The target is a DUF192 domain-containing protein from Alphaproteobacteria.

Target sequence: MQRVAVAFVVMLTASLSATAAEVQPLEIVTKSGVHVFSVEMAKTEQERATGLMYRKELAEGRGMLFDFSPEQQVSMWMKNTFIPLDMIFIRSDGRILRIAENTEPHSEKIISSGGLAKGVLEVIGGTARKYGIQAGDRVAHPLFGTR

Starting minibinder sequence: DLIERKARLAENLIEFLEEFQGMDEEAKEEIIEALREYVRELREMKENGASEEEVKRKIREKKREFLDVLEENGVLDQLLKLVGWYIEYAFEDQ

Co-folded model of the target and the binder:
């Protein structure tokens, strides 16, 4: 009984290993209005390295906020990332520094912030264009002291 | 294929450096040339039928040479902080 139950449970736990992610609100103030996202946080080196790897989908209005405190130059890639992303690089004051739009899935090319960033917001590719999000727009979130 | 994988990663690093505006242009060009030489030497070894162990030894040798070039140009700490994780990947002998 134990041997059969363990084998069965192992197969079931492989399919049930997903854990509900803790999310926080984040707002972006643009010319077209305020846009609200629910973001997962990537705070540890391991969480940032994994990022959104292996995700098969990312709903509109969801994202991941990478915490790169203290403010520094940041480099990212799309290795093992199945979905296209917009990468939004954010300064310590909450102003958007730069946006890498519609990044190529699986790409191992280096995508850099091009300046000092305290956070990187990753959202589904095409989001920035859809909502008119651009450099200089203000992000409201506790990471930046703006909420 | 180890050689083509490392060559591709080095070429991506070259592309990044070509766009990077945070260093002296003479230093940037010297670093890029070191990476081009790395790619050339690996591809020559592939053409000449070098063994896997010979290739791995060359990769380790070129890694040391590349880091020396970074240090001689005064950008070692800067580049390791920014893309050190990528450099490790591009010069990993596996």
């Amino acid at each position: 009984m134990q041997r059969v139950a363990v084998a069965f449970v192992v197969m079931l736990t492989a399919s049930l290993s997903a854990t509900a992610a803790e999310v926080q609100p984040l707002e972006i103030v643009t010319k077209s209005g305020v846009h609200v996202f629910s973001v997962e946080m990537a705070k540890t080196e391991q969480e940032r390295a994994t990022g959104l790897m292996y995700r098969k989908e990312l709903a509109e209005g969801r994202g991941m906020l990478f915490d790169f405190s203290p403010e520094q130059q940041v480099s990212m890639w799309m290795k093992n990332t199945f979905i296209p992303l917009d990468m939004i690089f954010i300064r310590s004051d909450g102003r958007i520094l730069r946006i890498a739009e519609n990044t190529e899935p699986h790409s191992e090319k280096i995508i850099s912030s091009g300046g000092l960033a305290k956070g990187v917001l990753e959202v589904i590719g095409g989001t920035a264009r859809k909502y008119g999000i651009q450099a200089g727009d203000r992000v409201a979130h506790p990471l930046f002291g703006t909420r | 294929d180890l050689i083509e994988r490392k060559a591709r990663l080095a070429e991506n690093l070259i592309e990044f450096l070509e766009e990077f505006q945070g260093m002296d242009e003479e230093a940037k060009e010297e670093i890029i040339e070191a990476l081009r030489e790395y790619v050339r030497e690996l591809r020559e070894m592939k053409e000449n039928g070098a063994s896997e162990e010979e290739v791995k030894r060359k990769i380790r040798e070129k890694k040391r040479e590349f880091l020396d070039v970074l240090e001689e140009n005064g950008v070692l700490d800067q580049l390791l902080k920014l893309v050190g994780w990528y450099i490790e990947y591009a010069f990993e002998d596996q």

Nothing here is measured: structures and binding effects alike are computational predictions.

## Trial 1: Trp85→Asp

Trp85, on the binder's fourth helix, hydrogen-bonds to the target's Ser75 and rests against both Ser75 and Trp77. With Trp85→Asp, is the binder predicted to hold on more firmly?

No, far less firmly, so the starting design remains the parent, the design to beat. Asp85 finds no lasting contact, the binder shifts, and its Tyr89 loses a hydrogen bond to the target's Lys79. A small carboxylate probably cannot replace the broad surface of an indole ring.

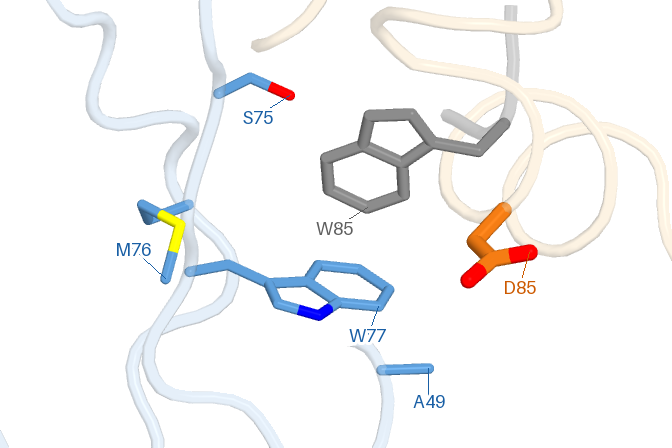
Trp85→Asp, with the old side chain in gray, the new one in orange, and the target's Ala49, Ser75, Met76 and Trp77 in blue. Throughout, dashed lines are the polar contacts of just the one model drawn; the text counts only contacts that most of the models share.

## Trial 2: Leu82→Arg

On the same helix, Leu82 lies against the target's Gln73 and Val74 and makes a backbone hydrogen bond to Ser75. Could Leu82→Arg give a tighter modelled hold?

No, the predicted hold is much looser, and the parent stays. Arg82 touches Gln73 and hydrogen-bonds to it, but gives up Val74 and Ser75, while the binder's Trp85 loses its own bond to Ser75. The long, positive side chain seems to unsettle this patch.

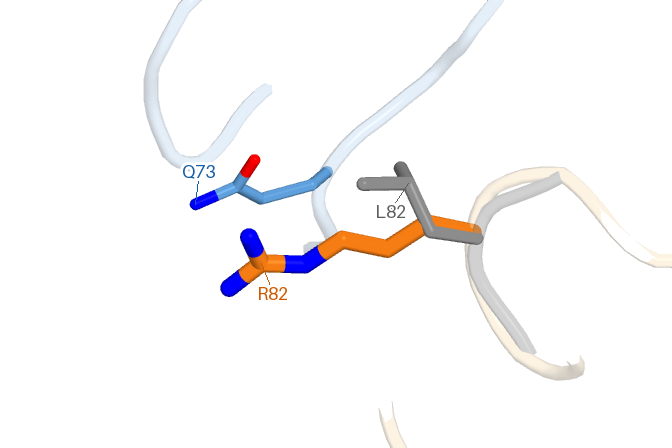
Leu82→Arg beside the target's Gln73, with the old binder overlaid on the new pose.

## Trial 3: Glu88→Asp

The binder's Glu88, also on helix 4, has no regular partner on the target. How would you describe the predicted impact of Glu88→Asp on binding?

Negligible, most likely, and the parent is kept. Asp88 has no partner either, so shortening the side chain while keeping its charge presumably changes little.

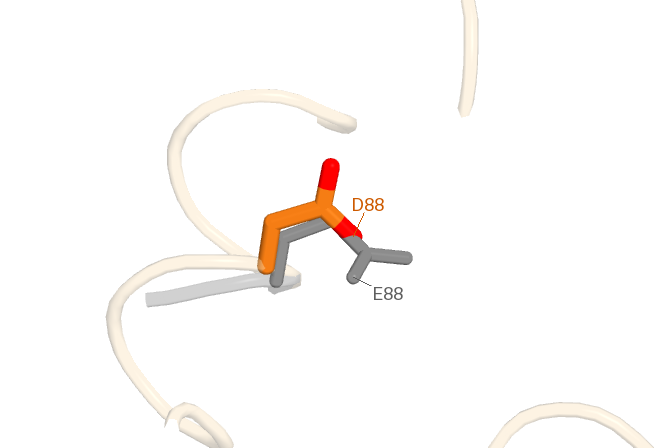
Glu88→Asp, with no target residue near enough to draw.

## Trial 4: Phe20→Tyr

Phe20, in a binder loop, only grazes the target's Gln73. True or false: the Phe20→Tyr variant is predicted to bind less tightly than the parent?

False; computed binding is roughly equal, and Phe20 stays. Tyrosine meets Gln73 just as lightly, and its added hydroxyl apparently finds nothing useful to do.

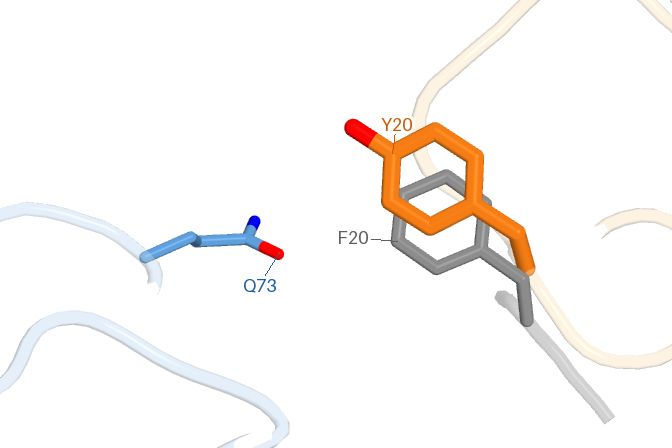
Phe20→Tyr near the target's Gln73.

## Trial 5: Arg5→Glu

Arg5, on the binder's first helix, forms a salt bridge with the target's Glu108 and sits near the like charge of Lys79. If the binder carries Arg5→Glu, does its predicted binding get stronger?

Yes, it is expected to strengthen, and this variant becomes the parent. Glu5 makes no lasting contact, but the binder's Arg8 takes over the bridge to Glu108. Removing the repulsion with Lys79 while keeping a salt bridge may explain the gain, even though the binder's Tyr89 lets go of Lys79.

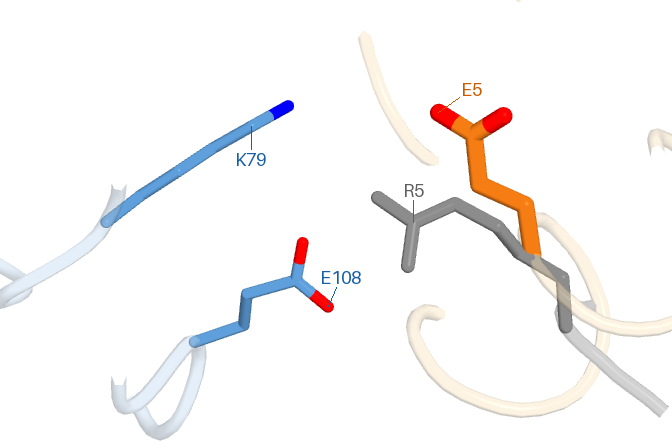
Arg5→Glu with the target's Lys79 and Glu108.

## Trial 6: Leu9→Lys

One turn along helix 1, Leu9 leans on the target's Glu108. With Lys in its place, does the Leu9→Lys binder hold on more firmly in the prediction?

No, it is predicted to hold less firmly, so Leu9 stays. Lys9 hardly reaches Glu108, and the binder's Trp85 comes away from the target's Met76, although its Tyr89 gains hydrogen bonds to Lys79 and Glu108. An opposite charge nearby does not guarantee a salt bridge, and leucine's fit seems to be worth more.

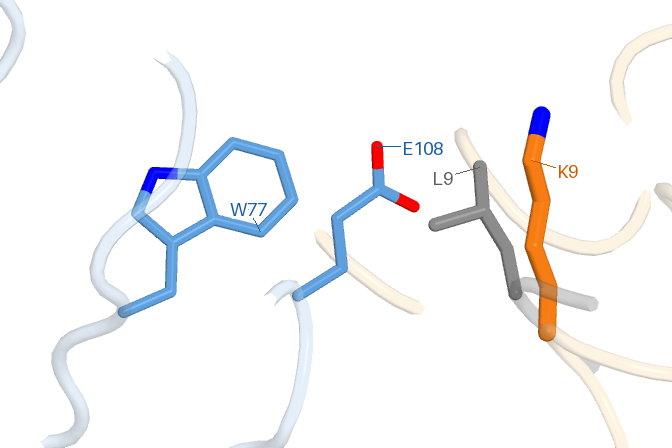
Leu9→Lys with the target's Trp77 and Glu108.

## Trial 7: Arg8→Ala

Arg8, on helix 1, now supplies the salt bridge to the target's Glu108. Could Arg8→Ala tighten the modelled hold?

No, the predicted hold is looser, and the parent stands. Ala8 has no stable contact with the target. The binder's Tyr89 again picks up hydrogen bonds to Lys79 and Glu108, but these apparently do not repay the lost charge pair.

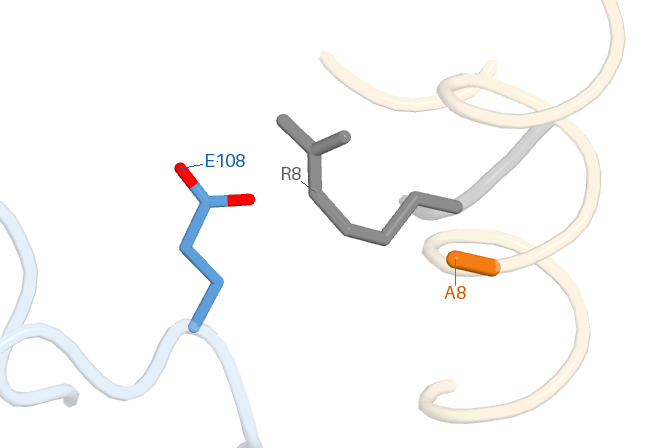
Arg8→Ala beside the target's Glu108.

## Trial 8: Phe16→Val

Further along helix 1, Phe16 sits against the target's Ile110 and Ser112. What impact on binding would you expect from Phe16→Val?

Strongly negative, by the prediction, so Phe16 is kept. The binder can no longer be placed reliably on the target, which leaves no new contacts to interpret. Valine is hydrophobic too, but is probably too short to cover Ile110 as the ring does.

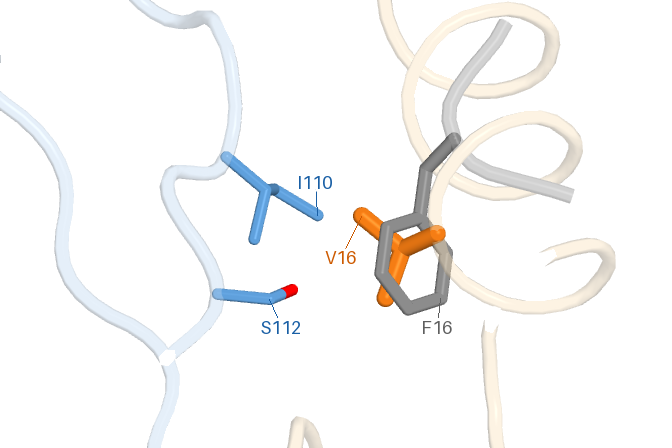
Phe16→Val with the target's Ile110 and Ser112.

## Trial 9: Leu82→Glu

In the current parent, Leu82 touches the target's Gln73 and keeps its backbone hydrogen bond to Ser75. True or false: the Leu82→Glu variant is predicted to bind less tightly?

False; it is computed to bind more tightly, and the parent now carries Arg5→Glu + Leu82→Glu. Glu82 preserves those contacts and adds a hydrogen bond to the target's Ser112. A carboxylate is a good acceptor for a serine hydroxyl, and the likely advantage over arginine is that this new bond comes without sacrificing Ser75.

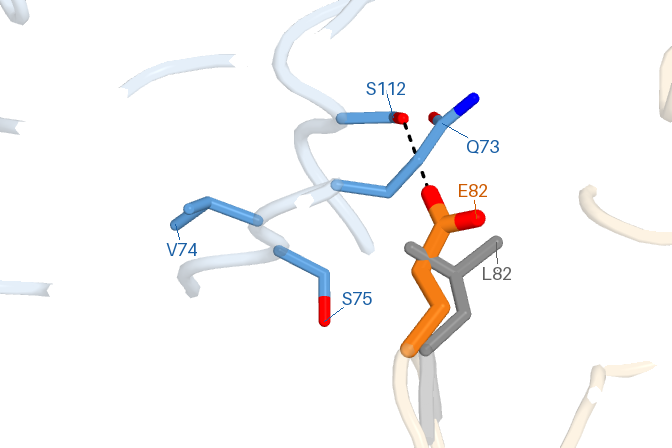
Leu82→Glu among the target's Gln73, Val74, Ser75 and Ser112.

## Trial 10: Tyr86→Lys

Tyr86, on helix 4, nestles against the target's Trp77 and Ile110 and hydrogen-bonds to the backbone of Glu108. If the binder carries Tyr86→Lys, does modelled binding get stronger?

No, it is predicted to weaken sharply, and the parent is unchanged. Lys86 still touches Trp77 and Ile110 but bonds to the backbone of Ser75 instead. Despite some new packing elsewhere, the binder's Glu82 loses Ser112 and its Trp85 loses Ser75. A flexible chain in place of the ring seems to disturb the neighbouring contacts.

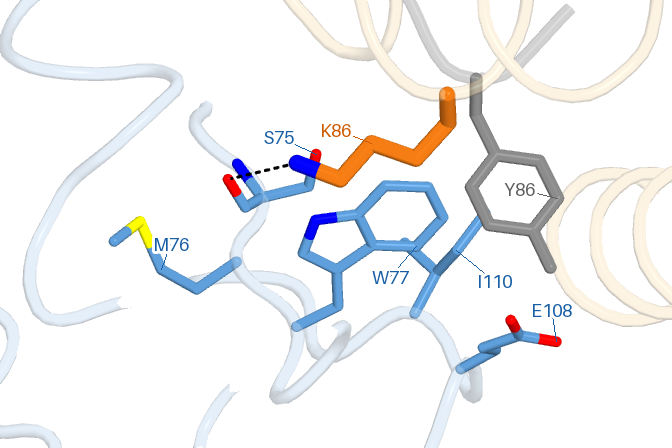
Tyr86→Lys with the target's Ser75, Met76, Trp77, Glu108 and Ile110.

## Trial 11: Lys56→Arg

Lys56, on the binder's third helix, makes no consistent contact with the target. With Lys56→Arg, is the binder expected to hold on more firmly?

No, about as firmly as before in the prediction, so Lys56 remains. Arg56 does not engage the target either, and exchanging positive side chains outside the interface presumably matters little.

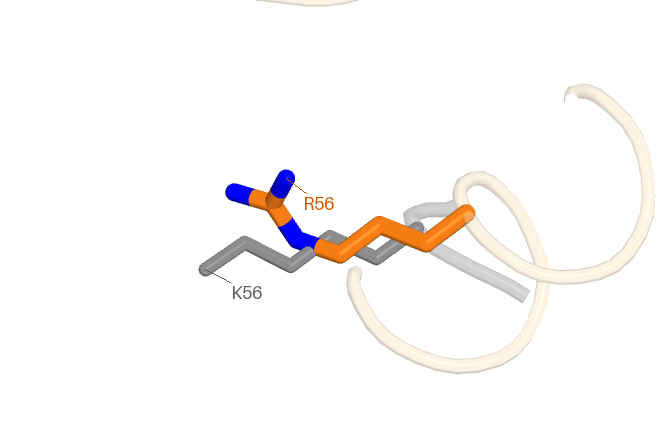
Lys56→Arg, with no target residue close enough to show.

## Trial 12: Tyr89→Trp

The parent's Tyr89, on helix 4, rests on the target's Trp77. Could Tyr89→Trp give a tighter predicted hold?

No, the computed hold stays similar, and Tyr89 is retained. Trp89 reaches the target's Lys79 and Glu108 as well as Trp77, but the binder shifts. Its Glu82 rearranges around Val74 and Ser75, and its Asn12 and Glu15 lose their packing and salt bridge, respectively, with the target's Lys109. The gains on one helix may cancel the losses on the other.

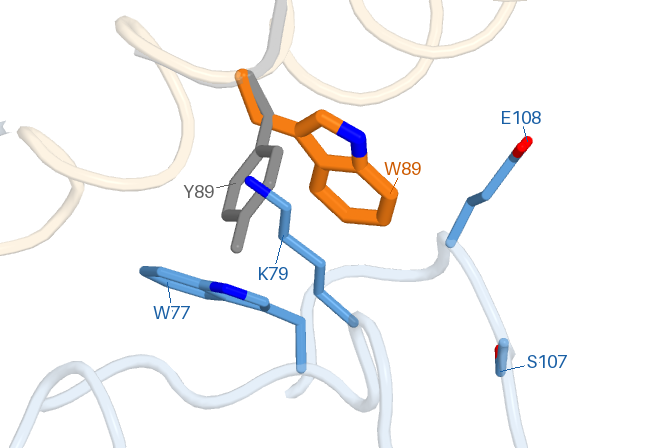
Tyr89→Trp with the target's Trp77, Lys79, Ser107 and Glu108, the old binder overlaid on the new pose.

## Trial 13: Tyr86→Ala

The binder's Tyr86 still contacts the target's Trp77, Ile110 and Glu108 backbone. How would you describe the predicted impact of Tyr86→Ala?

Very negative, most likely, and the parent stays. Ala86 keeps only Ile110, which the binder's Leu13 now touches too. Both lysine and alanine give up the ring and the bond to Glu108, suggesting that this combination matters, though neither trial separates the two.

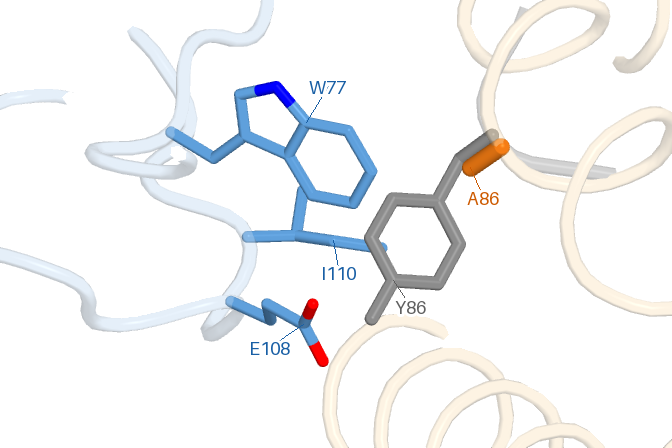
Tyr86→Ala with the target's Trp77, Glu108 and Ile110.

## Trial 14: Trp85→Asp

With Glu5 and Glu82 in place, the binder's Trp85 spans the target's Ser75, Met76 and Trp77 and hydrogen-bonds to Ser75. True or false: on this parent, Trp85→Asp is predicted to bind less tightly?

True, far less tightly in the prediction, and Trp85 is kept. This time no trustworthy bound arrangement emerges. A large loss on both backgrounds suggests that the indole anchors the interface.

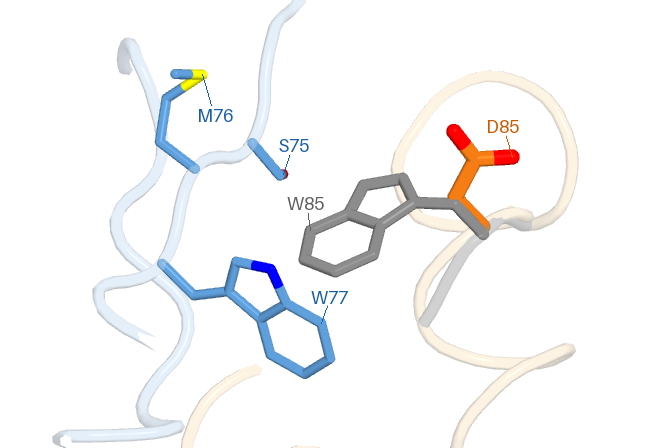
Trp85→Asp with the target's Ser75, Met76 and Trp77.

## Trial 15: Leu9→Ile

The binder's Leu9 still lies against the target's Glu108. If the binder carries Leu9→Ile, does computed binding get stronger?

No, it is predicted to weaken instead, and the parent stands. Ile9 merely brushes Glu108. The binder's Asn12 loses its hydrogen bond to that residue's backbone and Trp85 loses its bond to the target's Ser75, while Glu82 changes how it bonds to Ser75 and Tyr89 gains contact with Glu108. Since isoleucine matches leucine in size and hydrophobicity, the position of the branch is the likely difference.

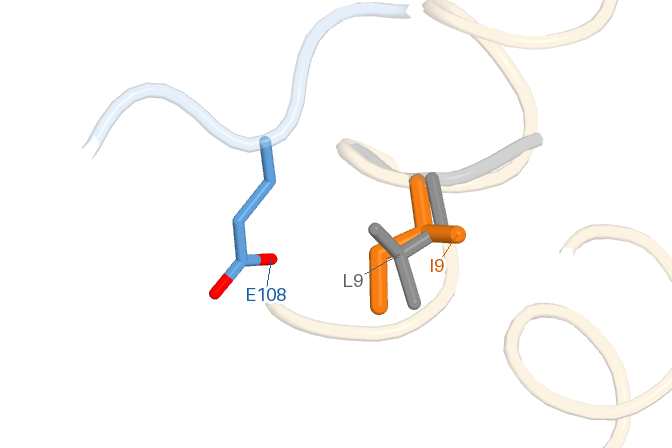
Leu9→Ile beside the target's Glu108, with the old binder overlaid on the new pose.

## What the target asks of a binder

The best design overall carries Arg5→Glu + Leu82→Glu. It is predicted to bind far better than the start, with a confidently modelled interface.

Final sequence: DLIEEKARLAENLIEFLEEFQGMDEEAKEEIIEALREYVRELREMKENGASEEEVKRKIREKKREFLDVLEENGVLDQLLKEVGWYIEYAFEDQ

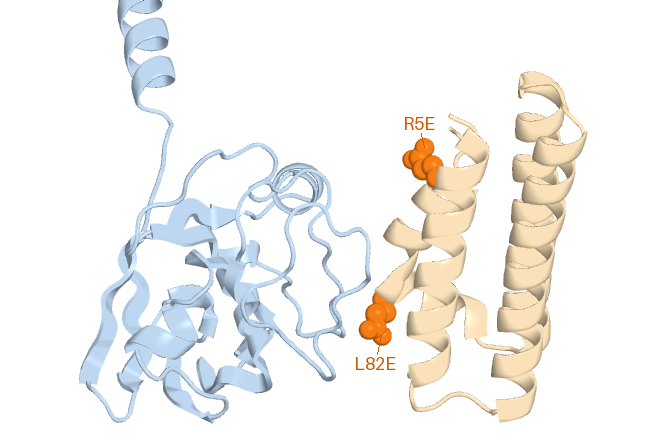
The final complex, with the target in pale blue, the binder in pale orange, and the side chains that differ from the start as orange spheres.

The predictions favor a binder that lays helices 1 and 4 over the target's loops around Ser75 to Trp77 and Glu108 to Ser112. Large aromatic side chains appear to carry the interface: Phe16 on the target's Ile110, Trp85 along Ser75 to Trp77, and Tyr86 against Trp77 and Ile110 with a hydrogen bond to the Glu108 backbone.

Around that core, they favor glutamate at binder position 82 to reach Ser112, arginine at 8 and leucine at 9 to engage Glu108, and glutamate over arginine at 5, near the target's Lys79. The binder's Asn12, Glu15 and Val83 also make contacts but are untested, while conservative substitutions at 20, 56, 88 and 89 make little predicted difference.

They argue against small or charged replacements for the core aromatics, arginine at 82, removing the charge at 8, and lysine or even isoleucine at 9. A new contact seems to help most when the contacts around it survive.